The surface that this nanobody covers on universal stress protein UspA, from an unclassified member of the Desulfuromonadales, is mostly helical, with exposed aromatic side chains set among acidic and basic ones.

The target sequence is MPWSVELNTELDLIESIYSGYVTICEVEAATLKAFDLASKERPSRFLTELREVELEHSVADLYFIPKEWQRMQAMRMSRLALLVFGCEAMMKDLQFFETTCHNQGWQVRIFTQRQDAIDWLQR

The starting nanobody is QVQLVESGGGLVQAGGSLRLSCAASGSLSDVLGMGWYRQAPGKQRELVAAILDDGITIYADSVKGRFTISRDNAKNTVYLQMNSLKPGDTAVYYCNLVQFLSRRRHNYWGQGTQVTVSS

Backbone model:
């Protein structure tokens, strides 16, 4: 599988790691796994690693994903940090995604350094 | 199950207009959006326009200002008004419906309708 999802108990966050060529169907499968690991008693924090991935997506997918989160009962998600490589093309799509998520009430942010992401998730 | 019935394609001269229609029927709960994709020979299928369940519209850069997507909720039908057509718009146009049901995305596609723009 081009993805893995694990609970990091030391940092109290759920880490999703994508690598290689990844489709939207695979993102959906990983997302369901991540929400299955989420706490039922308190909101969870999520870190998603995208520095080694090529995502297959359209602009419409960037709108559908946060709407799908509402239908997955993802109200247990407090913050999502996306860890990306800083190339211009990938950043443009992910900044649009970040804005779309914010407009729909989700706390999503983009980082290029893991420690910065962890610091933000733990605030 | 969802069925999509497309109409309105054909041959038109550059600068002309066409209107595509797509009527959806079947189990239409939890639809996230409908739209149009196109595929020219030897090219990947690309998004042309979409209209989401909340009314937000999305357009490919290549068609902005020339194409308009609209929806008739009473008829579960979306329309693509294509104005100022160019030979580069020649493609098979596919209606698409996206449903999120049972925690999974389901994509439905029409059979496609040919749009040919002669120079």
């Amino acid at each position: 599988m081009p993805w893995s999802v694990e609970l990091n108990t030391e940092l109290d966050l759920i880490e999703s790691i994508y690598s290689g060529y990844v489709t939207i169907c695979e993102v959906e499968a990983a997302t369901l796994k991540a929400f299955d690991l989420a706490s039922k008693e308190r909101p969870s924090r999520f870190l998603t690693e995208l520095r080694e991935v090529e995502l297959e997506h359209s602009v419409a997918d960037l709108y559908f994903i946060p709407k799908e989160w509402q239908r997955m009962q993802a109200m247990r998600m407090s913050r999502l940090a996306l860890l990306v490589f800083g190339c211009e093309a990938m950043m443009k799509d992910l900044q649009f995604f970040e804005t779309t998520c914010h407009n729909q009430g989700w706390q999503v942010r983009i980082f290029t350094q893991r420690q910065d992401a962890i610091d933000w998730l733990q605030r | 199950q969802v069925q999509l019935v497309e109409s309105g394609g054909g041959l038109v001269q550059a600068g002309g207009s066409l209107r595509l229609s797509c009527a959806a029927s079947g189990s239409l709960s939890d639809v996230l959006g409908m739209g149009w994709y196109r595929q020219a020979p030897g090219k990947q299928r690309e998004l042309v326009a979409a209209i989401l369940d909340d009314g937000i519209t999305i357009y490919a850069d290549s068609v902005k200002g020339r194409f308009t997507i609209s929806r008739d909720n009473a008829k579960n039908t979306v329309y693509l008004q294509m104005n100022s057509l160019k030979p580069g718009d020649t493609a098979v146009y596919y209606c698409n419906l996206v449903q999120f049901l049972s925690r999974r995305r389901h994509n439905y596609w029409g059979q496609g309708t040919q749009v040919t723009v002669s120079s």

Residues are numbered sequentially along each chain, without an antibody numbering scheme. At the start, binder L32, L52, I56, I58 and V98 gather around target Y63 and F64, while binder D30, D53 and D54 pair with the basic patch of target K67 and R71. From CDR3, F100 lies against target E68, R71 and M72, R103 reaches target D36, and R105 meets target E28, D61 and E68. All structures and outcomes described here are computed predictions about the interface, and none is measured.

The variant L52E+I58M is a poorer predicted binder than the starting design. In CDR2, L52 rests on target Y63 and F64, whereas the glutamate keeps Y63, leaves F64 and forms a salt bridge with target K67. The methionine retains target V59 and Y63 but loses A60. The new charge pair apparently does not repay the lost nonpolar contact, and the starting design remains the running best.

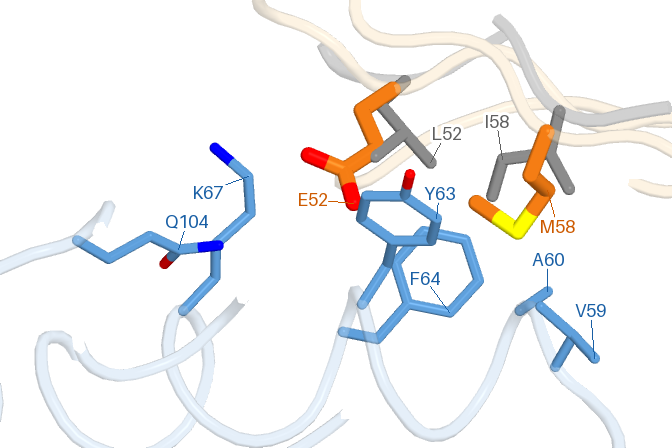
L52E+I58M beside target V59, A60, Y63, F64 and K67, with old side chains in gray, new ones in orange and target residues in blue. The close-ups each come from a single predicted structure, whose polar contacts are dashed; some don't hold up in repeat predictions, and the text doesn't count them.

Q99I+N107D is predicted to improve binding and becomes the running best. Neither CDR3 position has a consistent contact with the target, before or after. Elsewhere, binder D30, D53 and R105 gain packing against target R71, K67 and E28 respectively, while target E68 loses its contact with binder L32 and its salt bridge with R105. An effect on loop shape is possible, but the contacts do not explain the gain.

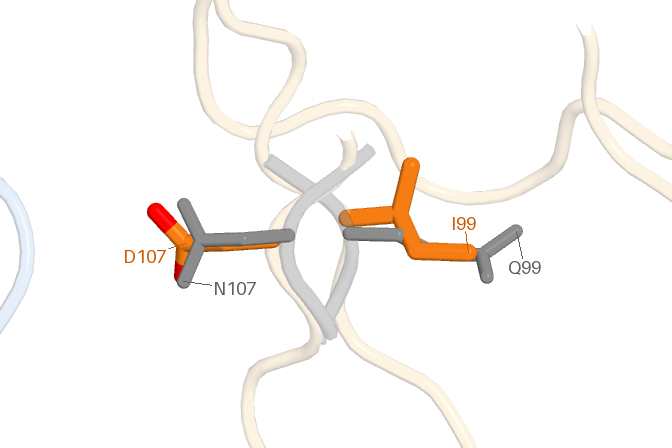
Q99I+N107D in the binder, with no target residue near enough to be drawn.

With L32T+F100H, predicted binding is far weaker. Binder L32 in CDR1 touches target F64 and R71, and the threonine touches F64 and K67 instead. The histidine keeps target R71 but exchanges E68 and M72 for F64 and K67. Both replacements put smaller, more polar groups where hydrophobic ones lay, which probably covers the helix less well despite new polar contacts elsewhere. Neither is kept.

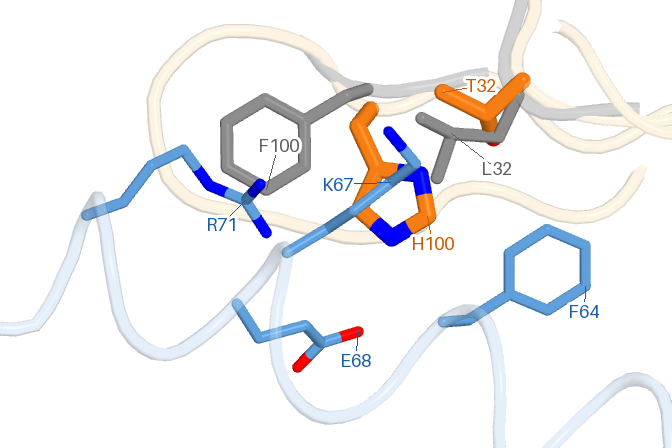
L32T+F100H with target F64, K67, E68 and R71, the old binder superposed on the new pose.

L52H+I58R is predicted to bind more weakly than the running best and is set aside. The histidine preserves contact with target Y63 and F64 and adds A60, while the arginine keeps target V59 but leaves A60 and Y63 for F96. The hydrogen bond from binder Y37 to target S58 also disappears. This largely nonpolar patch may suit aliphatic side chains better than polar or charged ones.

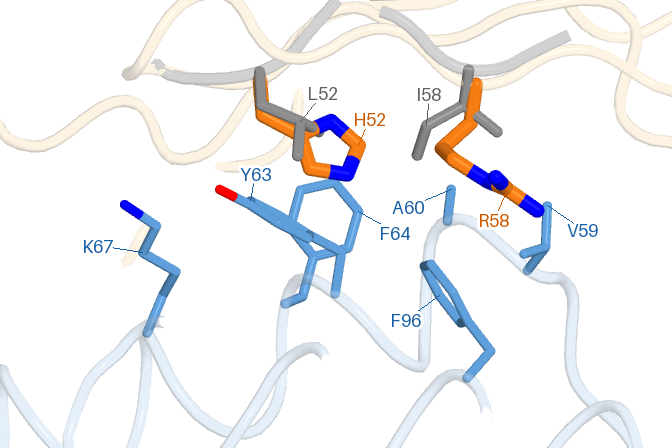
L52H+I58R with target V59, A60, Y63, F64 and F96.

D53I+R103F is predicted to impair binding, so the running best stands. Binder D53 forms salt bridges with target K67 and R71, and the isoleucine finds no lasting partner. Binder R103 pairs with target D36 and rests on target L32, whereas the phenylalanine only grazes target L32, R71 and M72. The likely cost is that complementary charges are removed with little packing gained in return.

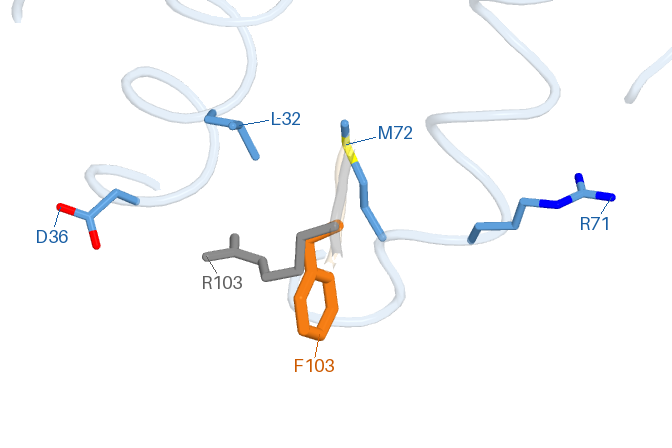
R103F with target L32, D36, R71 and M72.

L52V+I56V is a better predicted binder, and both replacements join the running best. V52 holds target Y63 and F64, as the leucine does, and also touches K67. V56 stays on target Y63, although binder R105 loses contact with target F64. Shorter side chains that remain nonpolar may let CDR2 settle more comfortably against the helix, but the share of each replacement is unknown.

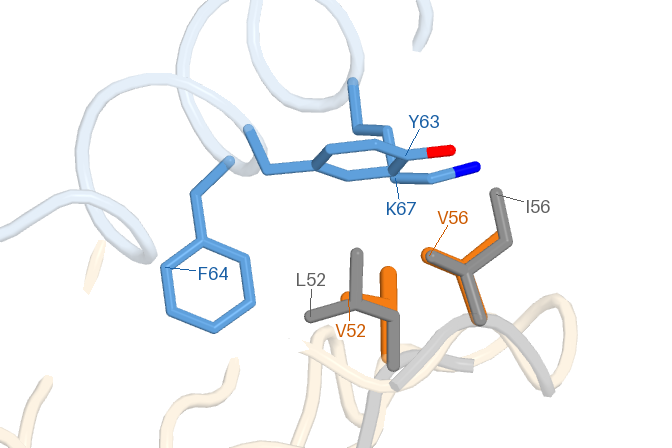
L52V+I56V with target Y63, F64 and K67.

For V52E+D54Y, predicted binding is weaker, and the pair is dropped. The glutamate again forms a salt bridge with target K67, this time giving up both Y63 and F64. The tyrosine merely brushes target K67, with which binder D54 forms a salt bridge. In effect, a charge pair moves from one binder position to another while the aromatic rings lose cover, which plausibly accounts for the decline.

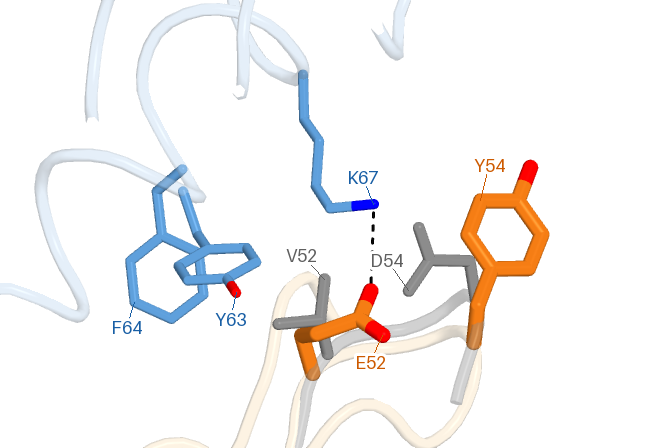
V52E+D54Y with target Y63, F64 and K67.

L32P+R105L is a far poorer predicted binder and is not carried forward. In the running best, binder L32 lies on target F64 and R71, and R105 lies along target E28 and E68 while pairing with target D61. The variant docks differently, with the proline on target F96 and the new leucine on target Q95, F96 and T99. This shift suggests that one or both original side chains help to fix the nanobody's position.

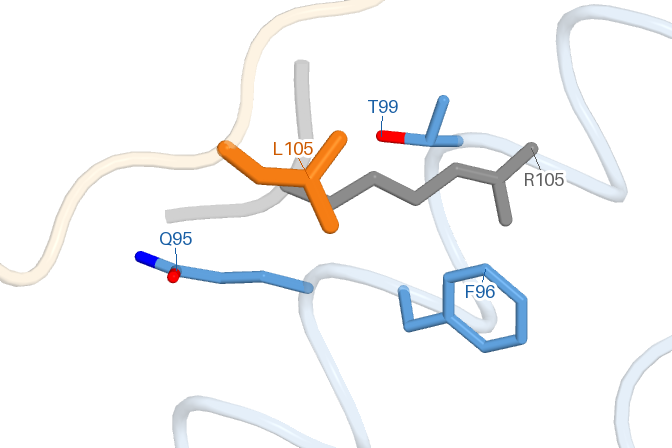
R105L with target Q95, F96 and T99, the old binder superposed on the new pose.

V98T+R105G is predicted to bind far more weakly, leaving the running best as it is. The variant cannot be placed reliably on the target, so its contacts are unknown. Threonine introduces a hydroxyl where binder V98 meets target F64, and glycine removes both the charge that pairs with target D61 and the long chain beside E28 and E68. Either change could unsettle the interface.

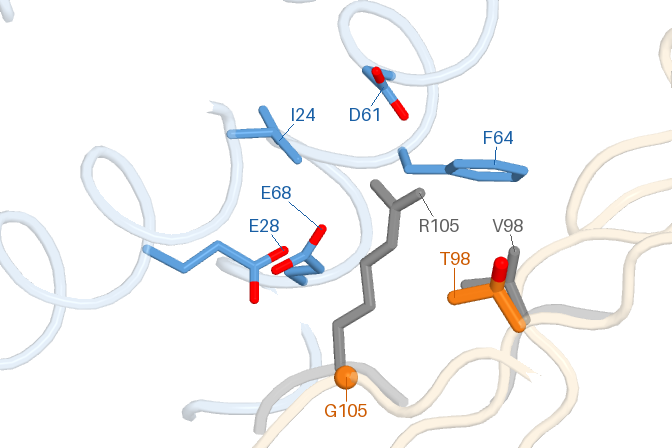
V98T+R105G superposed on the earlier design's pose, with target I24, E28, D61, F64 and E68.

D30Q+V52P is predicted to bind more tightly and becomes the running best. Binder D30 has a salt bridge and packing with target R71, which give way to a backbone hydrogen bond from Q30. The proline keeps target Y63 and F64 while releasing K67. In addition, binder L32 regains target E68, and binder D54 comes to rest on target Y63. Proline is compact and restricts the backbone, so it may steady CDR2 over the rings, though this variant does not separate the replacements.

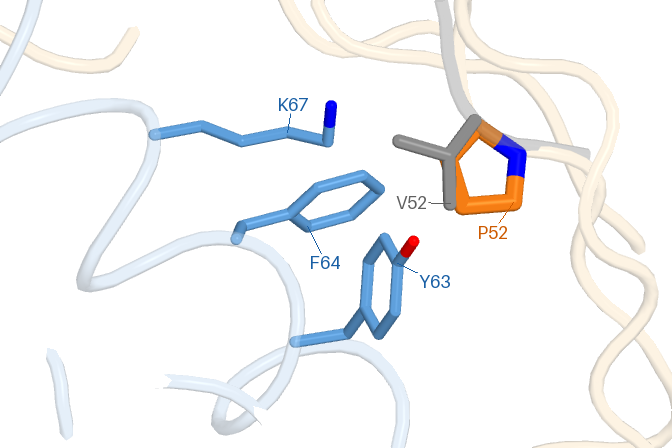
V52P with target Y63, F64 and K67.

Q30D+S102D leaves predicted binding about the same and is not adopted. The restored aspartate recovers its salt bridge and packing with target R71, while binder L32 loses target E68. Binder position 102 has no persistent contact as serine or aspartate. Position 30 therefore seems to accept either way of holding R71, unless S102D masks a difference.

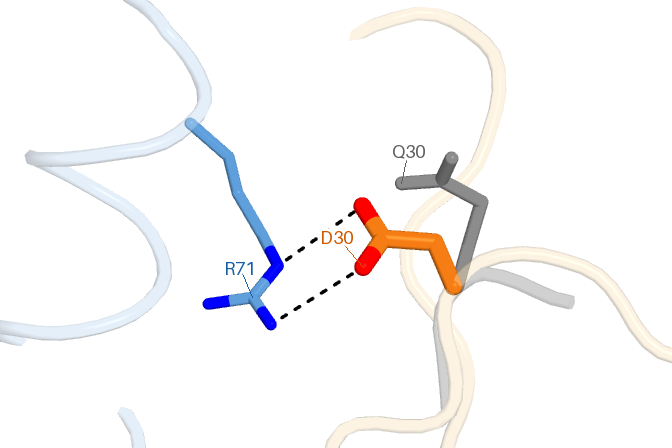
Q30D with target R71.

R103K+R104K is a comparable predicted binder, and the running best keeps its arginines. Like R103, the lysine lies against target L32 and M72, but it lacks the salt bridge with D36. Binder position 104 has no stable partner in either form, and binder I58 loses target V59. The pairing with target D36 thus appears dispensable when a long basic side chain preserves the packing.

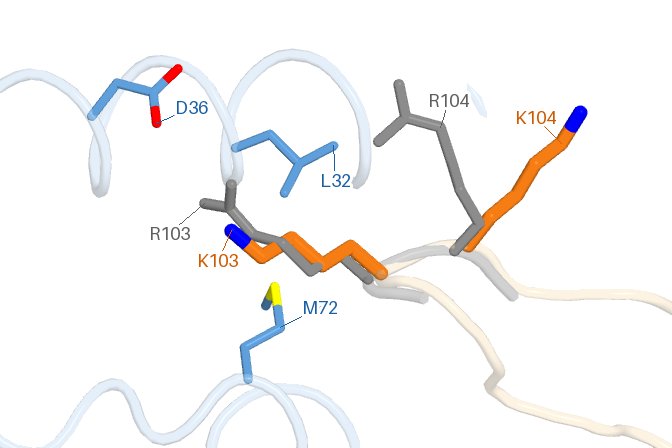
R103K+R104K with target L32, D36 and M72.

With L32D+R105K, predicted binding is much weaker, and neither replacement is retained. The aspartate trades the leucine's packing on target F64, E68 and R71 for a salt bridge with R71. The lysine pairs with target E28 and D61 but lacks the arginine's packing along E28 and E68. Target R71 also loses its hydrogen bond with binder Q30 and its salt bridge with D53, and binder F100 leaves target M72. Matching charges seems insufficient here when close packing is lost.

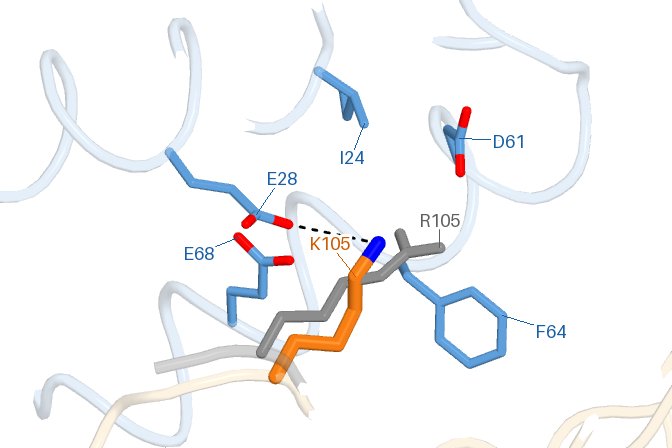
R105K with target I24, E28, D61, F64 and E68.

F100K+R105N is predicted to impair binding severely and is discarded. No dependable arrangement of the complex emerges, so only the old contacts offer an explanation. Lysine replaces the ring lying on target E68, R71 and M72 with a flexible cation that R71 may repel. Asparagine is neutral and probably too short to span target E28, D61 and E68.

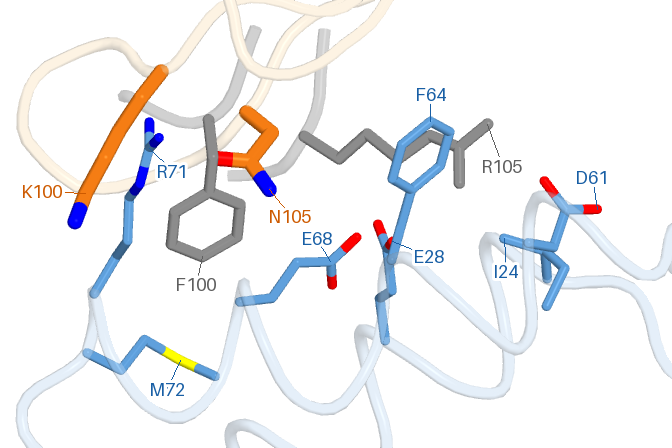
F100K+R105N superposed on the earlier design's pose, with target E28, D61, E68, R71 and M72.

R104M+R105Y is a much poorer predicted binder than the running best, and its placement is likewise too uncertain to assign contacts. Binder R104 has no regular target contact to lose, whereas tyrosine cannot reproduce the salt bridge from R105 to target D61. Loss of that arginine is a plausible cause, although an indirect effect of R104M cannot be excluded.

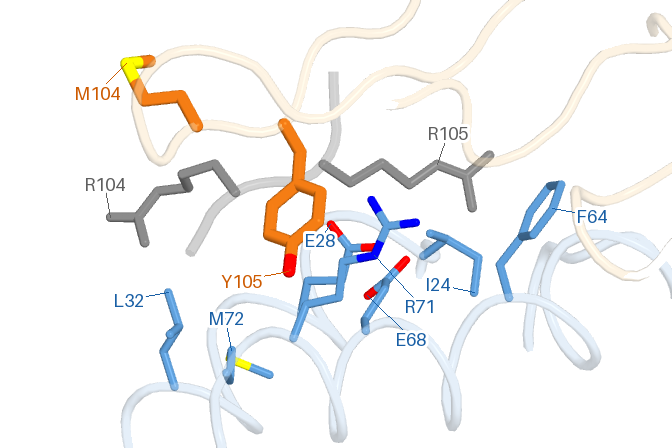
R104M+R105Y superposed on the earlier design's pose, with target I24, E28, L32, F64 and E68.

The best design overall carries D30Q+L52P+I56V+Q99I+N107D. It is a far better predicted binder than the starting nanobody, and its interface is modelled with confidence.

Its sequence is QVQLVESGGGLVQAGGSLRLSCAASGSLSQVLGMGWYRQAPGKQRELVAAIPDDGVTIYADSVKGRFTISRDNAKNTVYLQMNSLKPGDTAVYYCNLVIFLSRRRHDYWGQGTQVTVSS

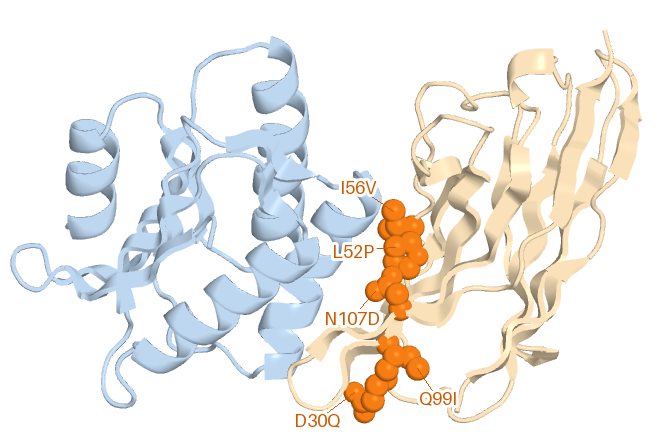
The whole final complex, with the target in pale blue, the binder in pale orange and side chains that differ from the start as orange spheres.

On this target, the predictions favor nonpolar cover for Y63 and F64, surrounded by complementary charges. The cover comes from binder L32, V56, I58 and V98, together with a compact residue, valine or proline, at position 52. Binder D53 and D54 supply acidic partners for the patch formed by target K67 and R71. In CDR3, the preferred designs have a hydrophobic ring at 100, a long basic side chain at 103 and an arginine at 105, which combines packing with charge pairing among target E28, D61 and E68. They also carry I99 and D107, whose joint benefit appears indirect. The framework completes the interface, with binder Y37 and L47 at target S58 and binder D61 paired with target K92.

The predictions disfavor variants that put glutamate or histidine at binder position 52, exchange the CDR2 aspartates for bulky uncharged residues, or gain a salt bridge at the expense of contact with target F64. Every variant that replaces binder L32, F100 or R105 has far weaker predicted binding, even the one with lysine at 105. Because these replacements all come in pairs, their individual costs remain uncertain, but the predictions favor keeping all three side chains.